Biochemist: A phenylalanine in a loop is the only aromatic residue at this site on CopZ, a copper chaperone from Bacillaceae. We start from an 87-residue minibinder.

Target: MQATLEVQGMTCENCETKVKQTLESFTGVTGVEVHLNTGSVDVIYDEAEVKLSELRQAVEAKGYRVVV

Starting binder: SSSLEDQLLPYIDVKKDVIEDQIKKAKNPEAKEKAEEKVEEFVEEKTKKAEEAAKAAGNDEEARREAKKKVQSEIASASDDIIDILT

Backbone model:
């Protein structure tokens, strides 16, 4: 499964690393690519192991805004 | 060096942050105080569990994968139980 999250607030030097580490902590996430120039984050994940809503909630809990 | 522990500890931190975000949104002061106490216990207990699971799985890739799934499921369930205090 592949999804793109539109993430606002990635303005710091370490934001890419922080978002990537957050998503990669979940079992079932096998790929993360952060596009700082557009604020997009591409995620490859197994729907049987993790829901997109959980990944979105996790990013938001770290202080970012995820736009639908 | 241990990839299992390296994955579980950030996951615990993610769930801690999710719980704390929900505590901020909650209105009942007694529920918030109870959830805050449970968060401290959650972090200590799950960190210890992650360390024990990593040690028990050793170098066996299949055992590591199964341990990760099991421990993350337990962490998620415990996190949900704490959030339920707030509702």
């Amino acid at each position: 499964m592949q999804a793109t999250l539109e993430v606002q607030g990635m303005t710091c030097e370490n934001c890419e690393t922080k978002v990537k580490q957050t998503l990669e902590s979940f079992t079932g996430v096998t790929g993360v690519e952060v596009h700082l120039n557009t604020g997009s984050v591409d995620v490859i994940y197994d729907e049987a192991e993790v829901k997109l809503s959980e990944l979105r909630q996790a990013v938001e809990a770290k202080g970012y805004r995820v736009v639908v | 060096s241990s990839s299992l522990e390296d994955q579980l500890l950030p996951y615990i931190d993610v769930k801690k942050d999710v719980i704390e975000d929900q505590i901020k949104k909650a209105k009942n002061p007694e529920a918030k105080e109870k959830a805050e106490e449970k968060v401290e216990e959650f972090v200590e207990e799950k960190t210890k569990k992650a360390e024990e699971a990593a040690k028990a799985a050793g170098n066996d890739e299949e055992a590591r994968r199964e341990a990760k799934k099991k421990v993350q499921s337990e962490i998620a369930s415990a996190s949900d139980d704490i959030i339920d205090i707030l509702t």

How do they meet?

Structural biologist: The structures and binding effects we discuss all come from computation, with no measurement behind them. On the binder's first helix, Tyr11 and Val14 touch that phenylalanine, target Phe26. Val18 rests against the target's Gln57 and Ala61, while Asp13 and Asp17 form salt bridges with its Lys62. The binder's third helix reaches target Thr27. Each trial is compared with the parent sequence, the best design up to that point.

Biochemist: What happens when the binder's Tyr11 goes to Arg and Asp17 to Ser?

Structural biologist: A large predicted loss. In the parent sequence, Tyr11 lies against target Ser25 and Phe26, and Asp17 pairs with target Lys62. The variant cannot be placed reliably, perhaps because it gives up both an aromatic ring and a complementary charge.

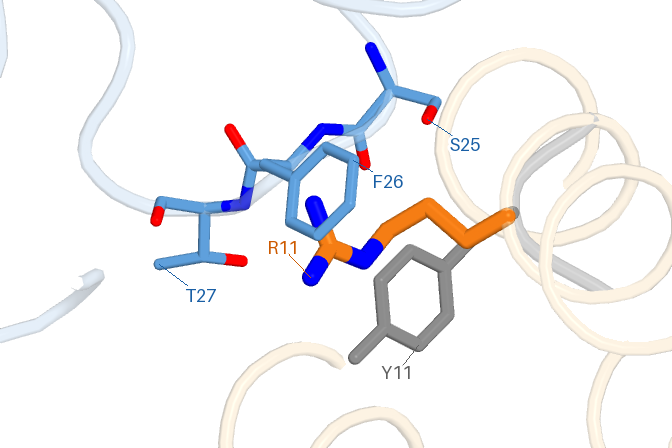
Tyr11 to Arg, overlaid on the parent pose near target Ser25, Phe26 and Thr27, with the old side chain gray, the new one orange and target residues blue. Here and below, any dashes link polar atoms that lie close in one sampled model; the discussion ignores those that don't recur across predictions.

Biochemist: And Asp17 to Tyr with Val18 to Ile?

Structural biologist: That is predicted to weaken binding greatly, and the binder's position becomes uncertain. Tyrosine cannot keep the salt bridge to target Lys62, and isoleucine adds branched bulk beside target Gln57 and Ala61. Either could be responsible.

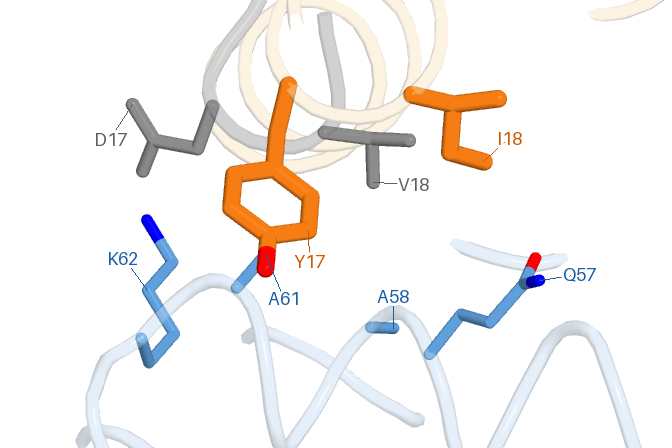
Asp17 to Tyr and Val18 to Ile, with target Gln57, Ala58, Ala61 and Lys62.

Biochemist: What about Val14 to Lys and Gln72 to Ala?

Structural biologist: This is expected to be a far weaker binder, with no dependable pose. Val14 sits among the target's Thr22, Phe26 and Ala58, a largely nonpolar spot that probably suits a charge poorly. Alanine also lacks the amide with which Gln72 hydrogen bonds to target Thr27 and the loop's backbone.

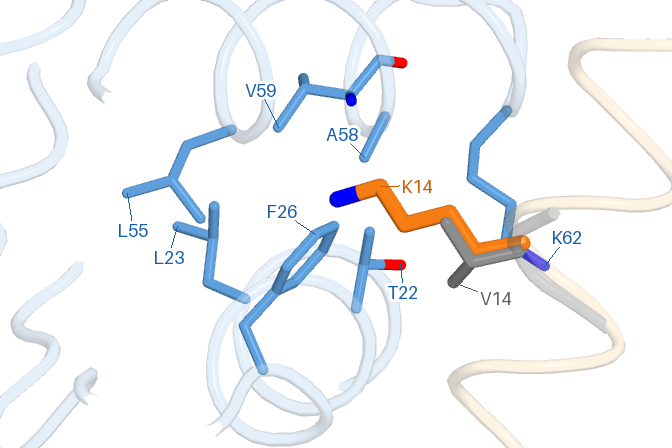
Val14 to Lys, overlaid on the parent pose among target Thr22, Phe26 and Ala58.

Biochemist: In the third helix, how do Lys68 to Gly and Lys69 to Ala fare?

Structural biologist: The predicted loss is large. Both lysines lean on target Thr27, and Lys69 forms a salt bridge with target Glu49. No convincing arrangement emerges without them. Shorter residues presumably cannot reach, and glycine may also loosen the helix.

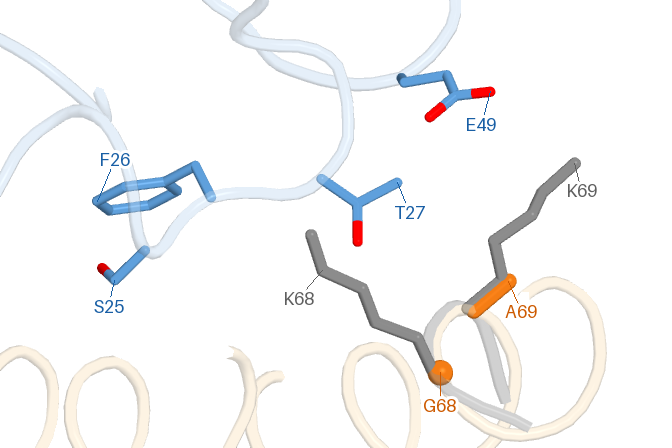
Lys68 to Gly and Lys69 to Ala, overlaid on the parent pose near target Thr27 and Glu49.

Biochemist: Gln7 to Tyr together with Gln72 to Leu?

Structural biologist: The pair is predicted to weaken binding sharply, leaving the docking unresolved. Gln7 only grazes target Ser25, whereas Gln72 makes hydrogen bonds that leucine's side chain cannot. I suspect position 72, though tyrosine's bulk could also interfere.

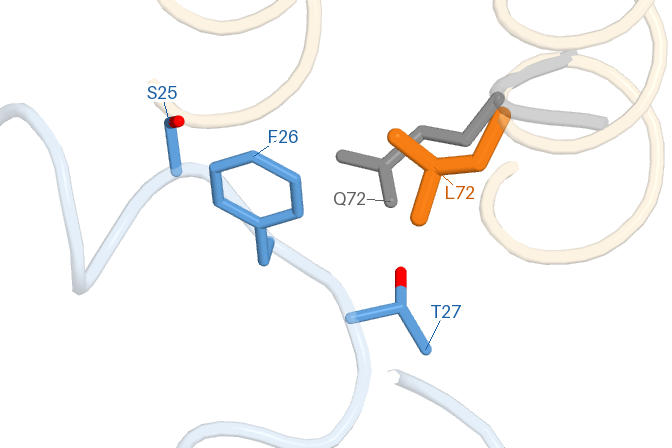
Gln72 to Leu, overlaid on the parent pose beside target Ser25, Phe26 and Thr27.

Biochemist: What comes of Val18 to Met and Asp21 to Phe?

Structural biologist: A predicted gain, and this becomes the parent sequence. Met18 keeps valine's contacts with target Gln57 and Ala61 and adds Ala58. Phe21 settles against Ala61, where aspartate has no lasting contact. The binder's Lys15 also gains a salt bridge to target Glu54. Alanines leave room for larger nonpolar neighbors, which may explain the gain, but the two replacements share the credit.

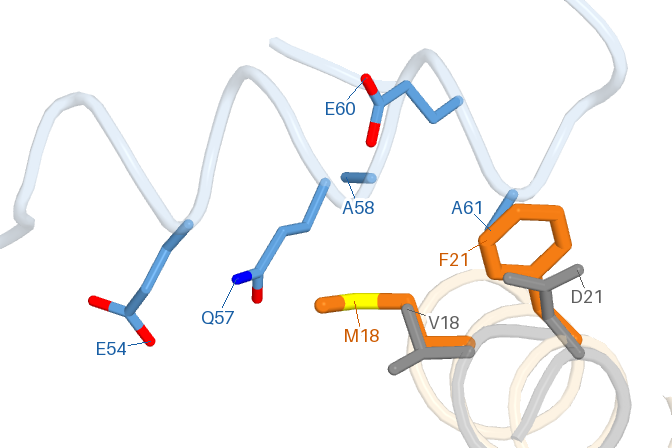
Val18 to Met and Asp21 to Phe, with target Glu54, Gln57, Ala58, Glu60 and Ala61.

Biochemist: From there, Asp13 to Asn and Val14 to Ile?

Structural biologist: We expect a much weaker binder, and its placement is unreliable. Both replacements look conservative, yet asparagine removes a charge facing target Lys62, and isoleucine might crowd target Thr22 and Phe26.

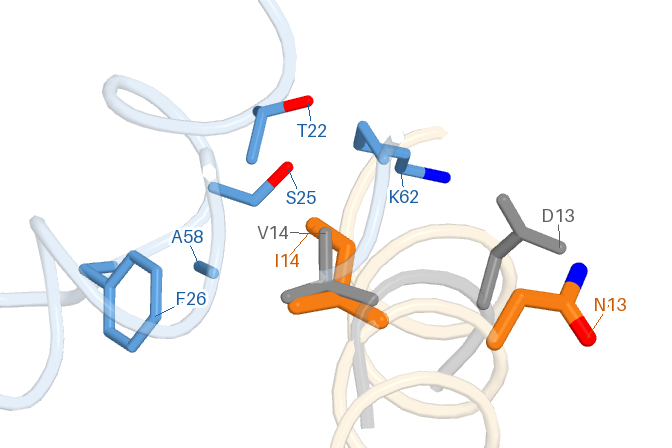
Asp13 to Asn and Val14 to Ile, with target Thr22, Phe26, Ala58 and Lys62.

Biochemist: What does the binder's Gln22 to Asn do alone?

Structural biologist: Predicted binding is essentially unchanged. Neither amide holds a contact with the target here, and the parent sequence keeps glutamine.

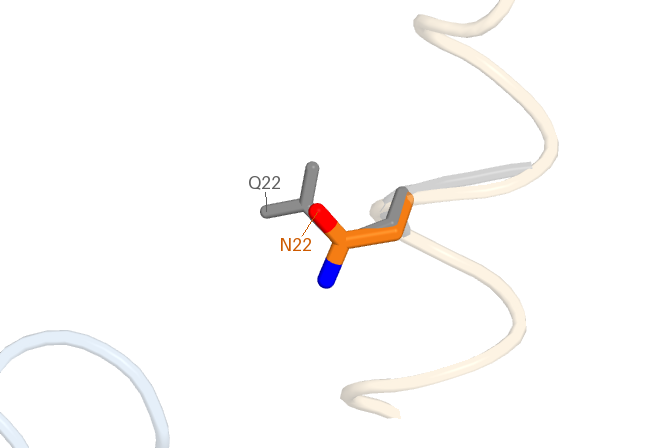
Gln22 to Asn, with no target residue near enough to draw.

Biochemist: And Pro10 to Phe combined with Gln22 to Asn?

Structural biologist: Together they are predicted to strengthen binding, and both enter the parent sequence. Proline merely brushes target Ser25, whereas Phe10 spreads across the target's Gln21, Thr22 and Ser25. The binder's Asn22 now hydrogen bonds to target Gln57, and its Phe21 reaches target Glu60, although Val14 loses touch with target Ala58. Since asparagine alone is neutral, the new ring probably drives the gain, perhaps helped by that hydrogen bond.

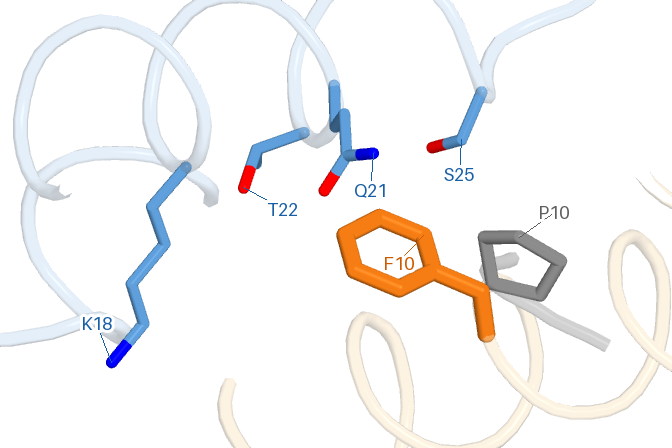
Pro10 to Phe, with target Lys18, Gln21, Thr22 and Ser25.

Biochemist: How about Asp13 to Trp and Phe21 to Tyr?

Structural biologist: That gives a predicted loss. Tyr21 covers target Gln57, Glu60 and Ala61 just as phenylalanine does, but Trp13 only skims target Lys62. The missing salt bridge is the likelier cause.

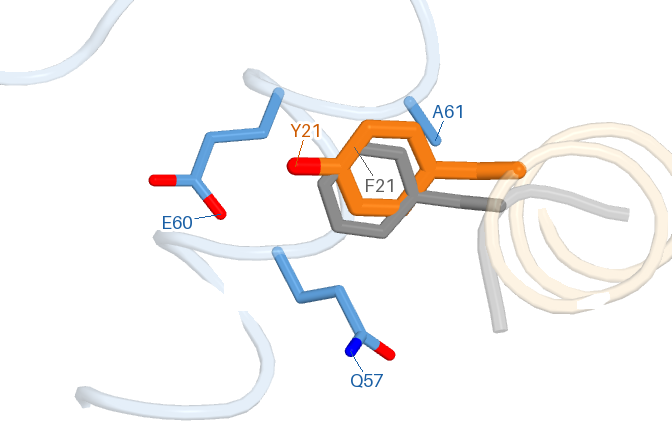
Phe21 to Tyr, with target Gln57, Glu60 and Ala61.

Biochemist: Phe10 to Thr with Asp13 to Leu?

Structural biologist: This variant is expected to be a far weaker binder. Threonine hardly reaches the target's Gln21 and Ser25 and loses its Thr22, while leucine has no persistent contact in place of the bridge to target Lys62. Lost packing and lost charge pairing may both contribute.

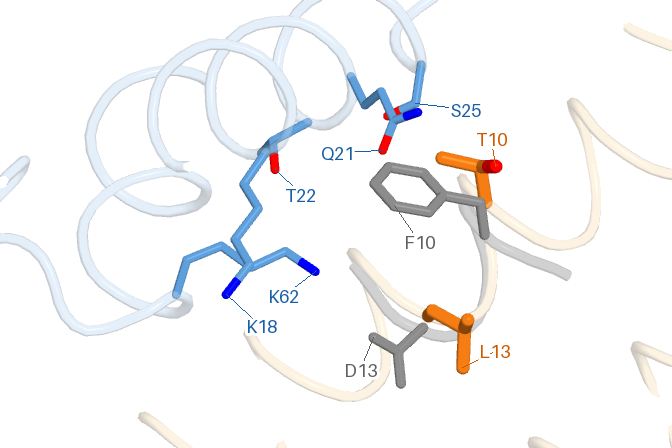
Phe10 to Thr and Asp13 to Leu, with target Gln21, Thr22, Ser25 and Lys62.

Biochemist: What follows from Met18 to Val and Phe21 to Asp?

Structural biologist: Restoring those starting residues brings a large predicted loss. Valine keeps target Gln57 and Ala61 but lets go of Glu54 and Ala58, which methionine touches in this parent sequence. Aspartate scarcely meets Ala61 and lacks the ring's packing against Gln57 and Glu60. That supports the pair's value without separating its members.

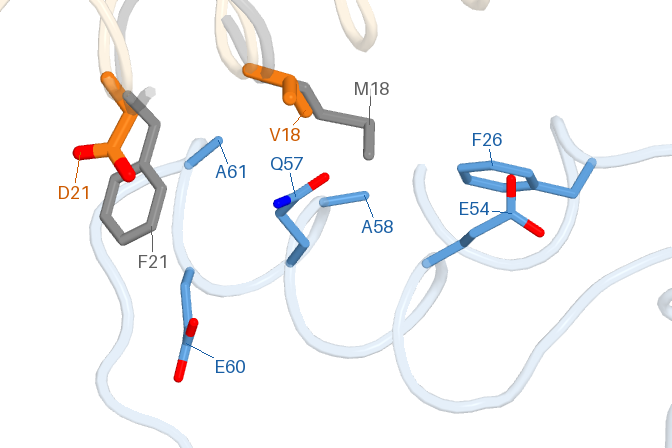
Met18 to Val and Phe21 to Asp, with target Glu54, Gln57, Ala58, Glu60 and Ala61.

Biochemist: And Lys15 to Phe with Asp17 to His?

Structural biologist: They are predicted to weaken binding severely, and no trustworthy pose remains. Lys15 pairs with target Glu54 and Asp17 with target Lys62, so removing both charges plausibly undoes the electrostatic match along this helix.

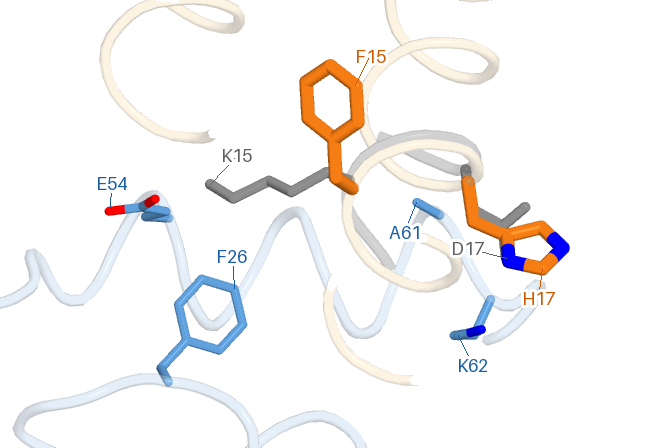
Lys15 to Phe and Asp17 to His, overlaid on the parent pose near target Glu54, Ala61 and Lys62.

Biochemist: Does Asp81 to Lys change anything?

Structural biologist: There is no appreciable predicted change. Neither side chain engages the target from this third-helix position, which may be why reversing the charge matters so little. Aspartate stays.

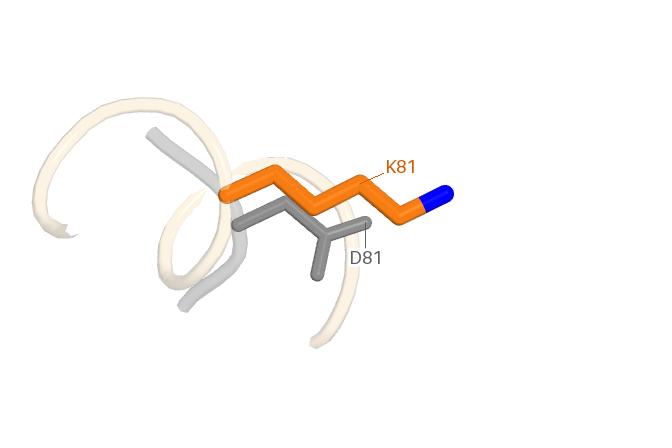
Asp81 to Lys, with no target residue within drawing range.

Biochemist: What about Asp17 to Asn and the binder's Lys25 to Gln?

Structural biologist: The outcome is a predicted loss. Asn17 still touches target Ala61 but loses both the packing and the salt bridge with target Lys62. Binder position 25 has no stable contact either way. Asparagine is close to aspartate in shape, so the charge appears to matter.

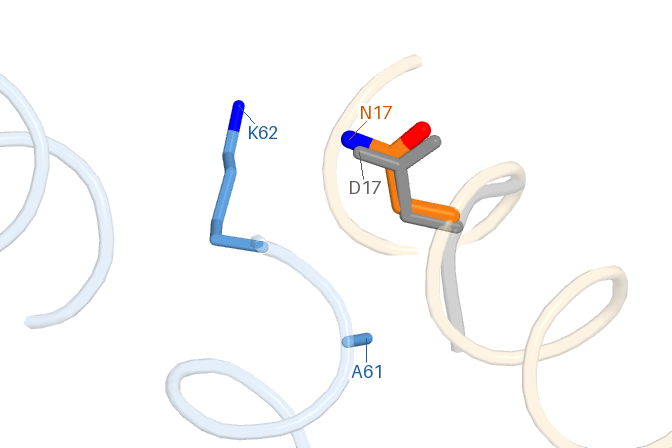
Asp17 to Asn, with target Ala61 and Lys62.

Biochemist: How does Gln72 to Lys fare?

Structural biologist: It is predicted to strengthen binding and joins the parent sequence. Lysine hydrogen bonds to target Thr27 and the backbone of Ser25, as glutamine does, so the contacts alone do not explain the gain. A charged donor might form those bonds more favorably.

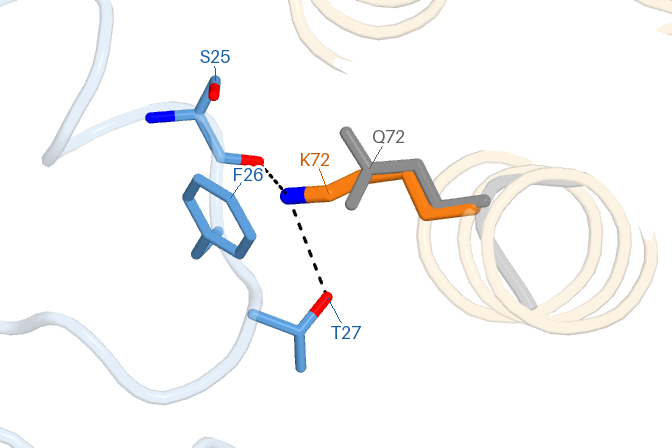
Gln72 to Lys, with target Ser25, Phe26 and Thr27.

Biochemist: Then Lys72 to Ala with Ile83 to Leu?

Structural biologist: That is expected to be a weaker binder. Alanine drops the hydrogen bonds to target Ser25 and Thr27, and leucine loses isoleucine's faint contact with target Gln57. The hydrogen bonds seem the greater sacrifice.

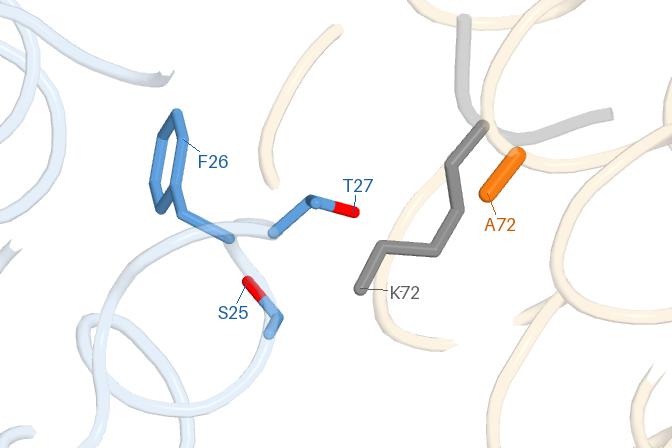
Lys72 to Ala, with target Ser25, Phe26 and Thr27.

Biochemist: And Tyr11 to Trp?

Structural biologist: Predicted binding holds about level. Tryptophan lies against target Ser25 and Phe26 as tyrosine does, suggesting that either ring serves. The parent sequence keeps tyrosine.

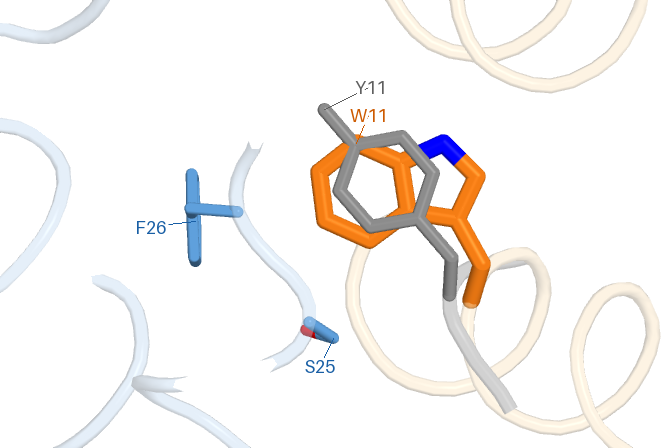
Tyr11 to Trp, with target Ser25 and Phe26.

Biochemist: Which design comes out best overall?

Structural biologist: The one carrying Pro10 to Phe, Val18 to Met, Asp21 to Phe, Gln22 to Asn and Gln72 to Lys. Its interface is modelled with confidence, and it is expected to be a far stronger binder than the starting design.

Its sequence: SSSLEDQLLFYIDVKKDMIEFNIKKAKNPEAKEKAEEKVEEFVEEKTKKAEEAAKAAGNDEEARREAKKKVKSEIASASDDIIDILT

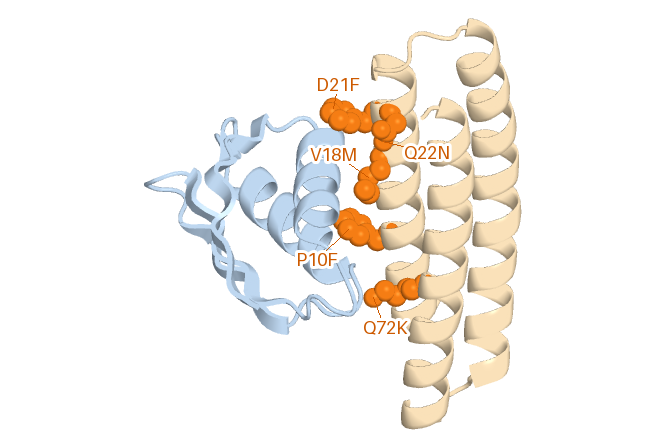
The final complex, with the target pale blue, the binder pale orange and side chains that differ from the start as orange spheres.

Biochemist: So what does this target want from a binder?

Structural biologist: The predictions favor a broad nonpolar face on the first helix. That means Phe10 over the target's Gln21, Thr22 and Ser25, an aromatic residue at 11 and a compact valine at 14 against its Phe26, and Met18 and Phe21 around its Gln57 and Ala61. They also favor acidic residues at binder positions 13 and 17 for target Lys62, and a long hydrogen-bond donor at 72, preferably lysine, for target Ser25 and Thr27. The binder's Asn22 adds a hydrogen bond to target Gln57, while its Asp80 sits near the like charge of target Glu54, a possible repulsion that no trial explores.

The predictions argue against neutralizing Asp13 or Asp17, shrinking the side chains at binder positions 10, 18 and 21, enlarging or charging Val14, placing a nonpolar residue at 72, or stripping the binder's lysines at 15, 68 and 69. These cautions come from paired replacements, so each position's individual share remains uncertain.